The target is a MIP18 family-like domain-containing protein from Candidatus Woykebacteria.

Target sequence: MTTAVTDTHVQRAISELQAVITERYPTATFDVTAGEDEPTAIHLRTTVDLDDPDEVLDLVIDRVLAFQVEQGIPVHVIPLRTPKRLAQLLKQTSAQQTPAALIGVDVQ

Starting nanobody binder, numbered sequentially along the chain: EVQLVESGGGLVQAGGSLGLSCSASGLEISHYYMGWYRQAPGKQREFVARISLSRRTYYADTVKGRFTISRDNAKNTVYLQMNSLKPEDTAVYYCSSFKVGRNIYWGQGTLVTVSS

Predicted starting complex, target first:
């Protein structure tokens, strides 16, 4: 099976995004996955210890959209909370439903 | 079904101003990054401006200080105010929307022609 994850242009895009994110958020960790419904889509799942992980997307959105629109490289940055912070948030919000997307890394 | 519809394009003399609007249906823009791109004949589509969910704005260097993007979430509309227009701003302007993990949606475009 040939996936977009092994493409040299995708690898460069992923490396650039990781470098930019790590410079700002040194404790960030990454998990690169192919999209299940769109196997050519590449998800850079980015785990950061922030209350609002969407700050990561604000940091890199211009680069992400340049890859997608100008270069046709289908990379997405998916910001996630650390498992510890997510567990803390779930305890604090137990009276309210938490969307499945907030519970962390997709285990396949 | 998602639609983005641009309006406000037209012919304007260099140095003039135009305001573009983009009305969205089938999505609530409050959950999306909204942006403007443009494409001149024979050229690649290029980034013009973007506004985040929190109204942080981003501009291409070629338009900084002249163009202003804004959003009105209650009207589900995003705007591009273009001042001090130059002939090189002549292009079809496209509205776009982006949300993490979703495809980018595009409008049909509105033509802006800047005459010298």

All structures and binding changes described here were computed, not measured.

## Design 1: F98M

In the binder's CDR3 loop, F98 rested against I61 and L65 on a target helix. Replacing it with methionine was predicted to impair binding. No reliable binding pose emerged, but a flexible chain may cover this hydrophobic patch less well than an aromatic ring.

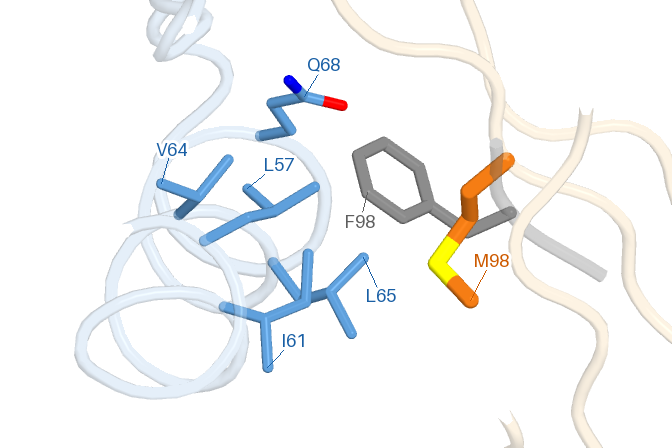
F98M near target I61 and L65, with the old side chain gray, the new one orange and target residues blue. Dashes in these pictures mark polar contacts in a single prediction; the discussion ignores those that don't recur across predictions.

## Design 2: R50D+I104L

R50 in CDR2 formed a salt bridge with target D62 and touched I61 and L65, while I104 in CDR3 also met target L65. Together, the edits were predicted to destabilize the complex. The binder could not be placed with confidence. An aspartate facing D62 would probably be repelled, although the leucine may also have contributed.

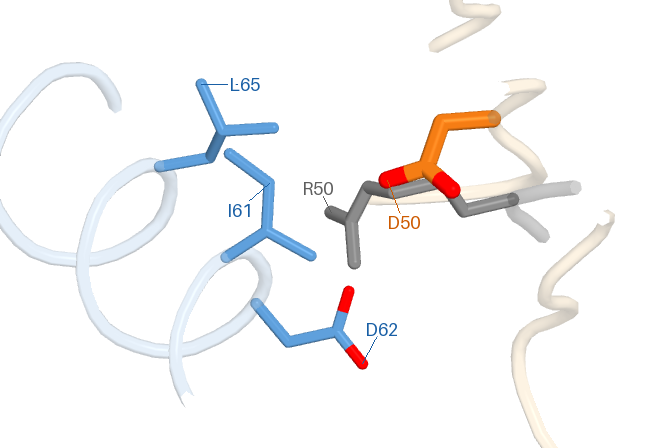
R50D beside target I61, D62 and L65.

## Design 3: R50K+S52L

This design exchanged the salt-bridging R50 for lysine and enlarged S52, which only grazed target D58. Predicted binding was impaired, and the pose was uncertain. Lysine kept the positive charge, so arginine's reach and shape may matter too, but the effects of the edits could not be separated.

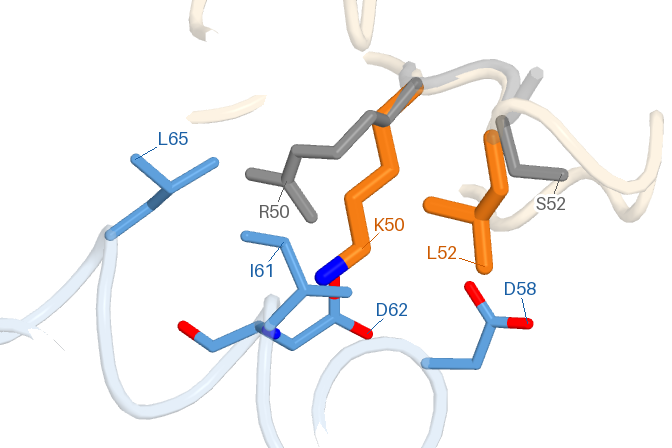
R50K+S52L laid onto the parent's pose, near target D58, I61, D62 and L65.

## Design 4: R50M+S52V

The same binder positions, facing target D62 and D58 respectively, both received hydrophobic side chains. This pair was predicted to destabilize the complex. With no dependable pose to inspect, methionine's inability to form a salt bridge was only a plausible cause.

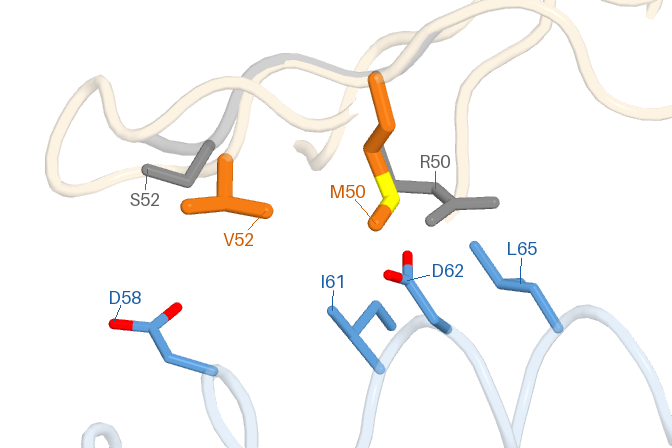
R50M+S52V superimposed on the parent's pose, with target D58, I61, D62 and L65.

## Design 5: F98R+R102L

Within CDR3, F98 covered target I61 and L65, whereas R102 just brushed target H76. The combined edits were predicted to impair binding, leaving the starting nanobody as the parent sequence. The new contacts were unresolved, though placing a charge against hydrophobic residues was probably costly.

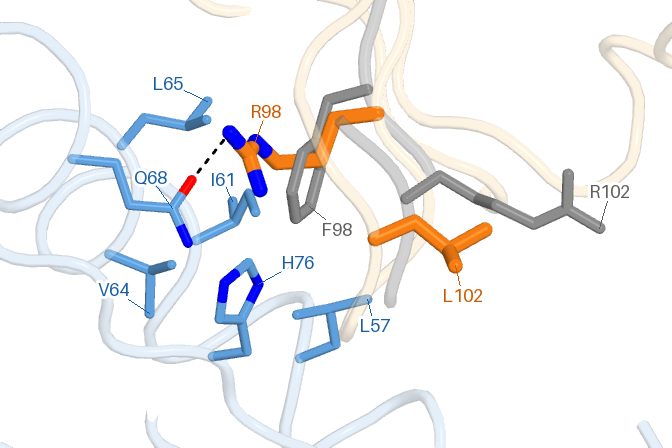
F98R+R102L with target I61, L65 and H76.

## Design 6: Y58R+V100P

Binder Y58 lay against target D62, and binder V100 against target L57 and I78. These edits were predicted to improve binding, and both entered the parent sequence.

R58 added a salt bridge to D62, while P100 kept the L57 contact but lost I78. Elsewhere, binder R56 reached target D58 and binder N103 hydrogen-bonded to target E38. Better charge pairing, a loop stiffened by proline, or both could explain the gain.

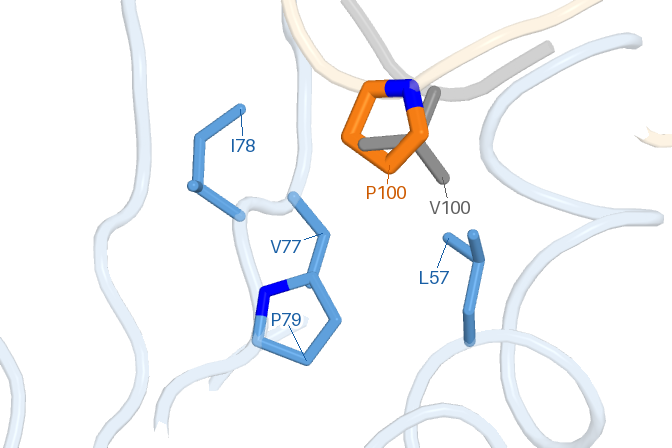
V100P near target L57, V77, I78 and P79.

## Design 7: Y33I

Y33 in CDR1 touched target L57, D58 and I61, and hydrogen-bonded to the side chain and backbone of D58. Isoleucine here was predicted to destabilize the complex. I33 made no consistent target contact, and binder R56 lost its contact with D58. The shorter side chain apparently left a gap that nothing in this parent filled.

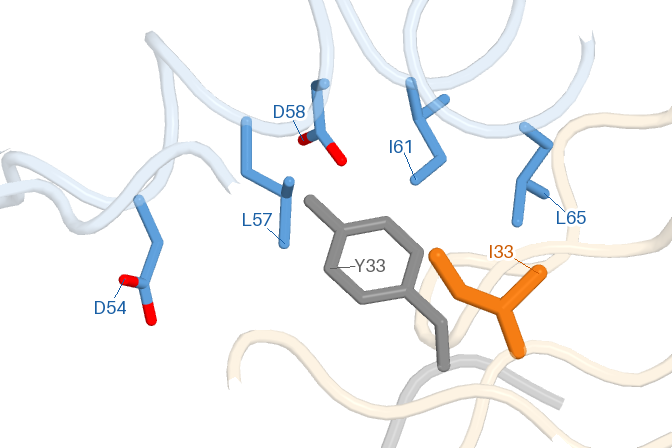
Y33I facing target L57, D58 and I61.

## Design 8: F98E

In the parent sequence, F98 sat among target L57, I61 and L65. The edit to glutamate was predicted to impair binding and yielded no trustworthy pose. A carboxylate is costly to bury, and the target's acidic surroundings probably made it still less suitable.

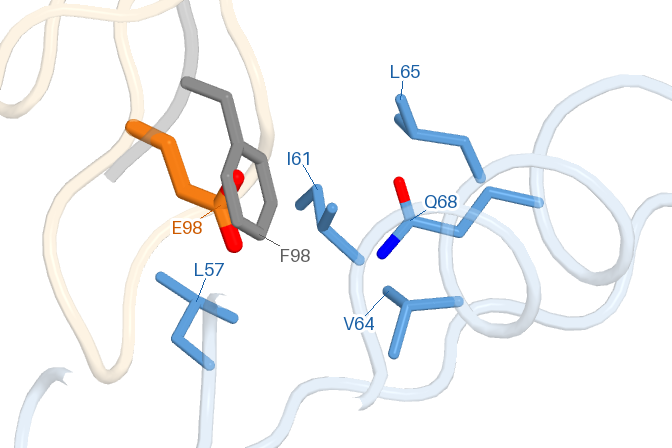
F98E among target L57, I61 and L65.

## Design 9: F98Y

This edit added a hydroxyl to the binder ring that contacted target L57, I61 and L65. It was predicted to stabilize the complex greatly, and Y98 was carried forward.

Tyrosine retained I61 and L65, touched target H76 in place of L57, and hydrogen-bonded to target Q68 and H76. The gain came despite binder R56 and N103 losing their contacts with target D58 and E38. The ring likely preserved the hydrophobic fit while delivering its hydroxyl to polar partners at the edge of the patch.

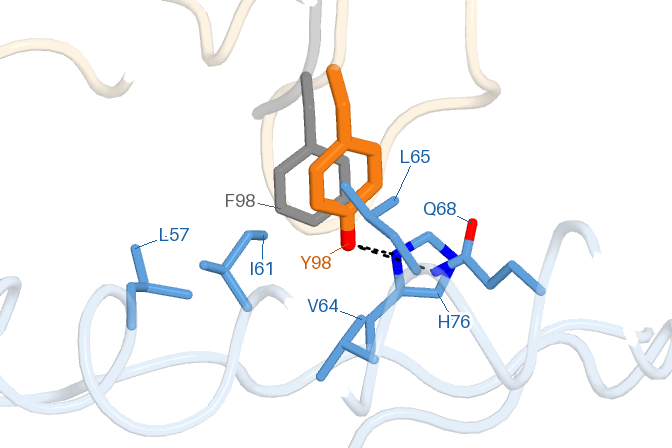
F98Y with target I61, L65, Q68 and H76.

## Design 10: H31Y

H31 in CDR1 had no persistent contact with the target. Tyrosine left predicted binding essentially unchanged and was not kept. Y31 found no steady partner either, suggesting that this position lay outside the interface.

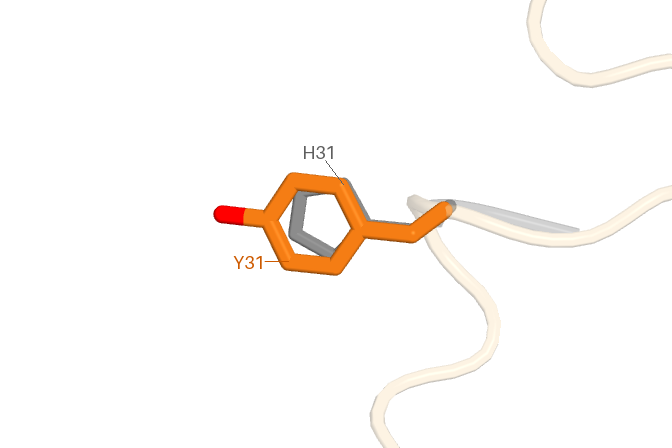
H31Y, with no target residue close enough to draw.

## Design 11: R58Y+Y98R

Binder R58 paired with target D62, while Y98 engaged target I61, L65, Q68 and H76. Editing both was predicted to impair binding severely.

The binder adopted a different pose. Y58 hydrogen-bonded to target D51 and touched D52, and R98 formed a salt bridge with target D54 and touched P79. These new contacts seemingly could not make up for the abandoned ones.

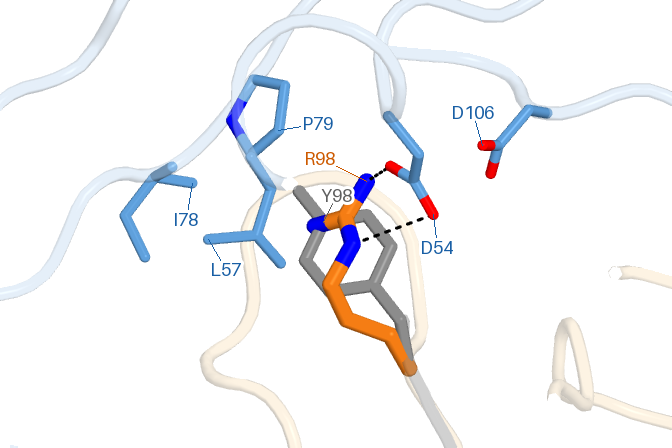
Y98R near target D54 and P79, with the parent binder laid onto the new pose.

## Design 12: G101F

G101 in CDR3 hydrogen-bonded through its backbone to H76 on a target strand. Phenylalanine was predicted to destabilize the complex markedly. The new ring met target H43 and I78, but the backbone bond disappeared. Glycine's small size and flexibility probably let the loop approach the strand closely.

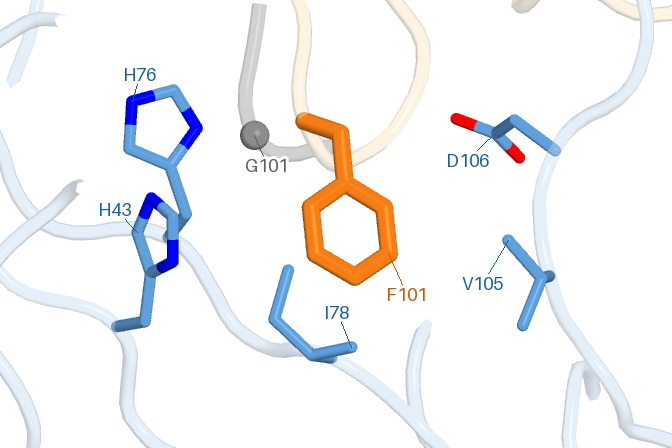
G101F beside target H43, H76 and I78.

## Design 13: Y33I+S52L

Binder Y33 contacted target L57 and I61 and hydrogen-bonded to target D58, which binder S52 scarcely reached. The pair of edits was predicted to improve binding and became part of the parent sequence.

I33 touched I61, and L52 lay across D58 and I61. Binder S54 gained a hydrogen bond to D58, and binder R58 bonded to the D58 backbone, keeping its salt bridge to target D62 but no longer packing against it. Binder N103 regained its bond to target E38.

Each edit had appeared in an unfavorable design before. Leucine may have filled space vacated by tyrosine, although those earlier designs also differed at other positions.

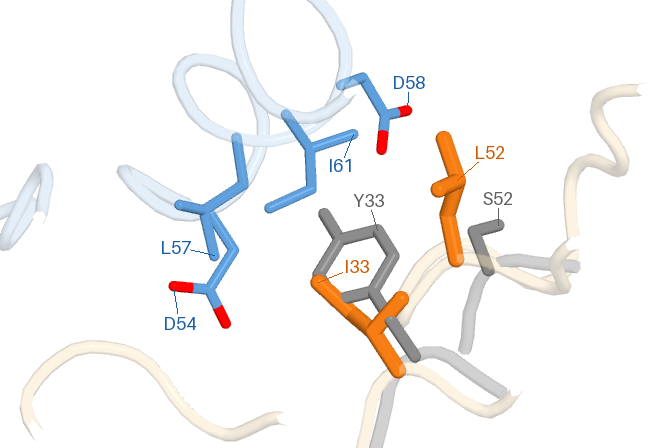
Y33I+S52L against target D54, L57, D58 and I61.

## Design 14: I33P+S54H

Binder I33 rested on target I61, and binder S54 hydrogen-bonded to target D58. A large destabilization of the complex was predicted for these edits.

P33 touched target L57 instead, and H54 bonded to target D52. Binder R50 and L53 picked up target I61 and D54, respectively. However, R58 lost its bond to the target's D58 backbone, and Y98 lost its bond to target Q68 and its packing against H76. Either edit may have shifted the loops enough to disturb contacts across the interface.

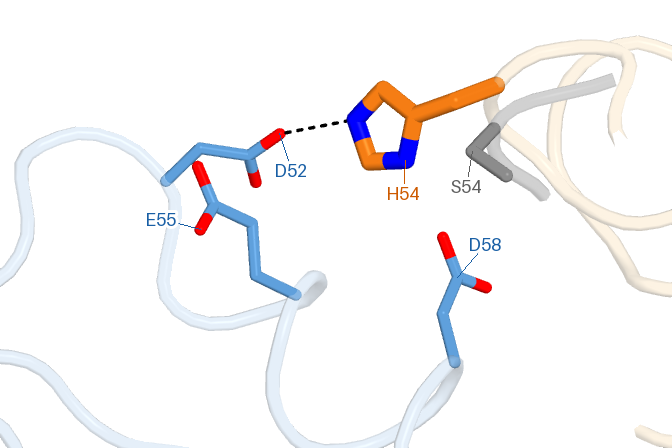
S54H near target D52, E55 and D58.

## Design 15: Y98F

This reversal removed the hydroxyl through which Y98 bonded to target Q68 and H76. It was predicted to impair binding. F98 still covered target I61 and L65 but no longer engaged Q68 or H76, supporting the inference that the hydroxyl gave tyrosine its advantage.

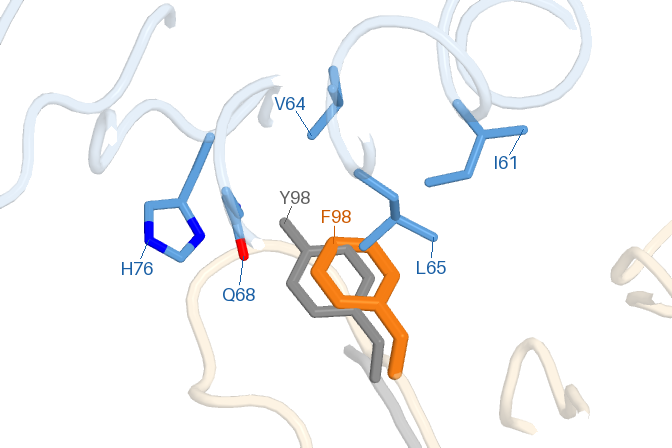
Y98F with target I61, L65, Q68 and H76.

## Design 16: L52R+R58Y

Binder L52 lay on target D58 and I61, while binder R58 bonded to the D58 backbone and paired with target D62. The edits were predicted to destabilize the complex.

R52 kept leucine's contacts and formed its own salt bridge with D62, whereas Y58 merely touched D62. Binder N103 lost its bond to target E38. Relocating the charge apparently did not compensate for the lost hydrogen bonds.

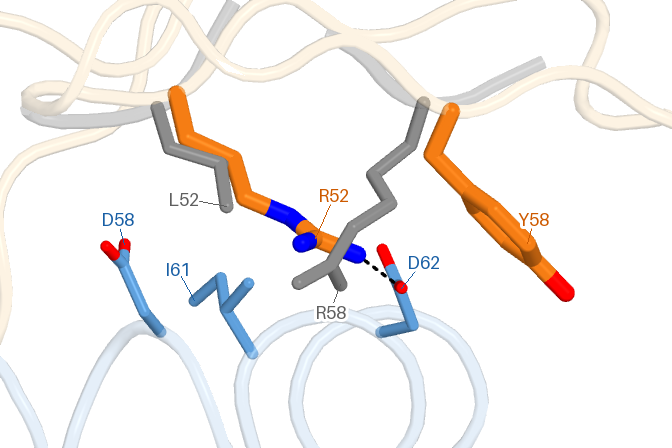
L52R+R58Y facing target D58, I61 and D62.

## Design 17: L52Y+Y98W

Larger aromatic side chains replaced L52, which met target D58 and I61, and Y98, which met target I61, L65, Q68 and H76. Binding was predicted to be greatly impaired, and no convincing pose was found. Crowding at either position was possible, and tryptophan also lacks tyrosine's hydroxyl.

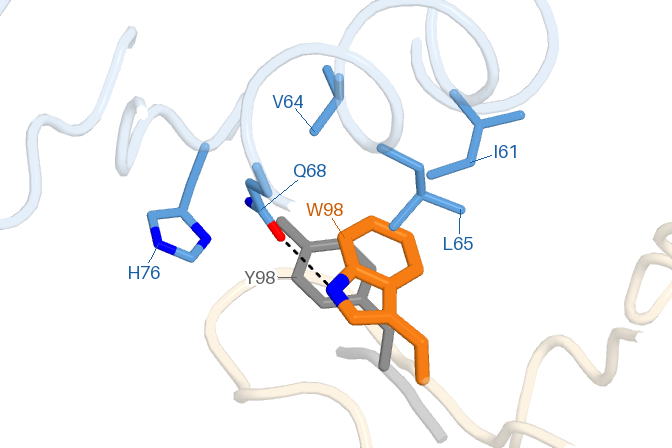
Y98W among target I61, L65, Q68 and H76.

## Design 18: R58H+P100M

Binder R58 engaged target D62 and the D58 backbone, and P100 touched target L57. This combination was predicted to impair binding.

H58 touched and hydrogen-bonded to D62, M100 spread over target L57, I78 and P79, and binder R50 gained contact with target I61. The added packing may have been outweighed by the loss of arginine's salt bridge and backbone bond, or of proline's rigidity.

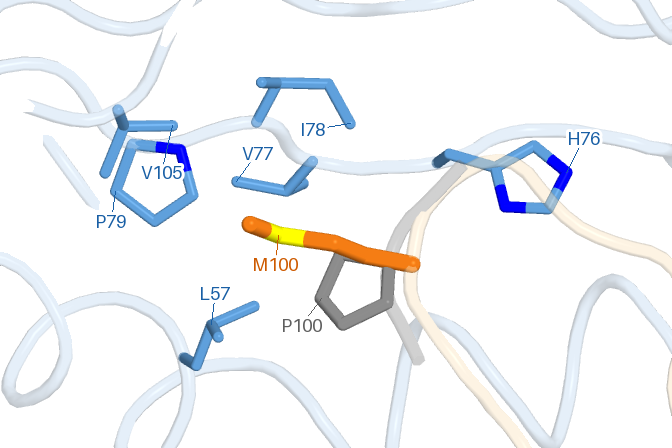
P100M near target L57, I78 and P79.

## Design 19: R50H+Y98K

Binder R50 paired with target D62 and touched L65, while Y98 spanned target I61, L65, Q68 and H76. Replacing both was predicted to destabilize the complex severely.

H50 made only glancing contact. K98 kept I61, L65 and the hydrogen bond to H76, but not that to Q68. Binder I33 gained target L57, and binder L53 gained target D54 and D58. Meanwhile, binder Y37, L52 and R56 lost their respective interactions with target V69, I61 and D58. Removing the salt bridge and the ring together probably unsettled the wider interface.

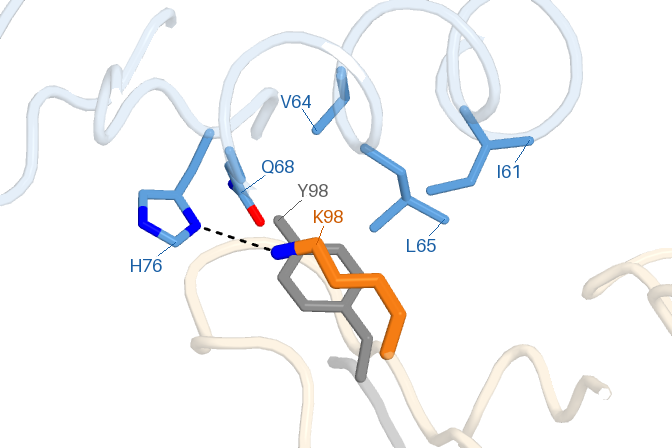
Y98K beside target I61, L65, Q68 and H76.

## What the predictions favor

Design 13 was the best overall. It carried Y33I+S52L+Y58R+F98Y+V100P and was predicted to improve binding greatly over the starting nanobody.

Final sequence: EVQLVESGGGLVQAGGSLGLSCSASGLEISHYIMGWYRQAPGKQREFVARILLSRRTRYADTVKGRFTISRDNAKNTVYLQMNSLKPEDTAVYYCSSYKPGRNIYWGQGTLVTVSS

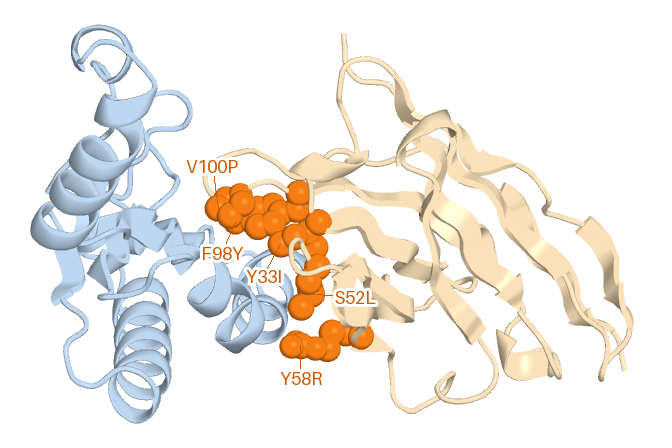
The final complex, with the target pale blue, the binder pale orange and side chains that differ from the start as orange spheres.

The predictions favor a binder that covers the target's hydrophobic helical surface and pairs with the polar residues around it. Tyrosine at binder position 98 does both, lying on target I61 and L65 while bonding to Q68 and H76. Binder I33 and L52, favored as a pair, add cover for I61. P100 meets target L57, I104 meets target L65, and the framework aromatics Y37 and W106, which were never edited, meet target V69.

The target's acidic D58 and D62 are best matched by positive charges and hydrogen-bond donors in CDR2: arginines at 50, 56 and 58, and a small serine at 54. In CDR3, glycine at 101 permits a backbone bond to target H76, and N103 offers a polar partner for target E38.

The predictions argue against charged or flexible side chains at 98, bulk at 101, and shortening residue 33 on its own. Replacing R50 or R58, or introducing proline at 33, was also unfavorable, though tested only alongside other edits. New contacts are most promising when they leave the Y98 hydrogen bonds and the salt bridges to target D62 intact.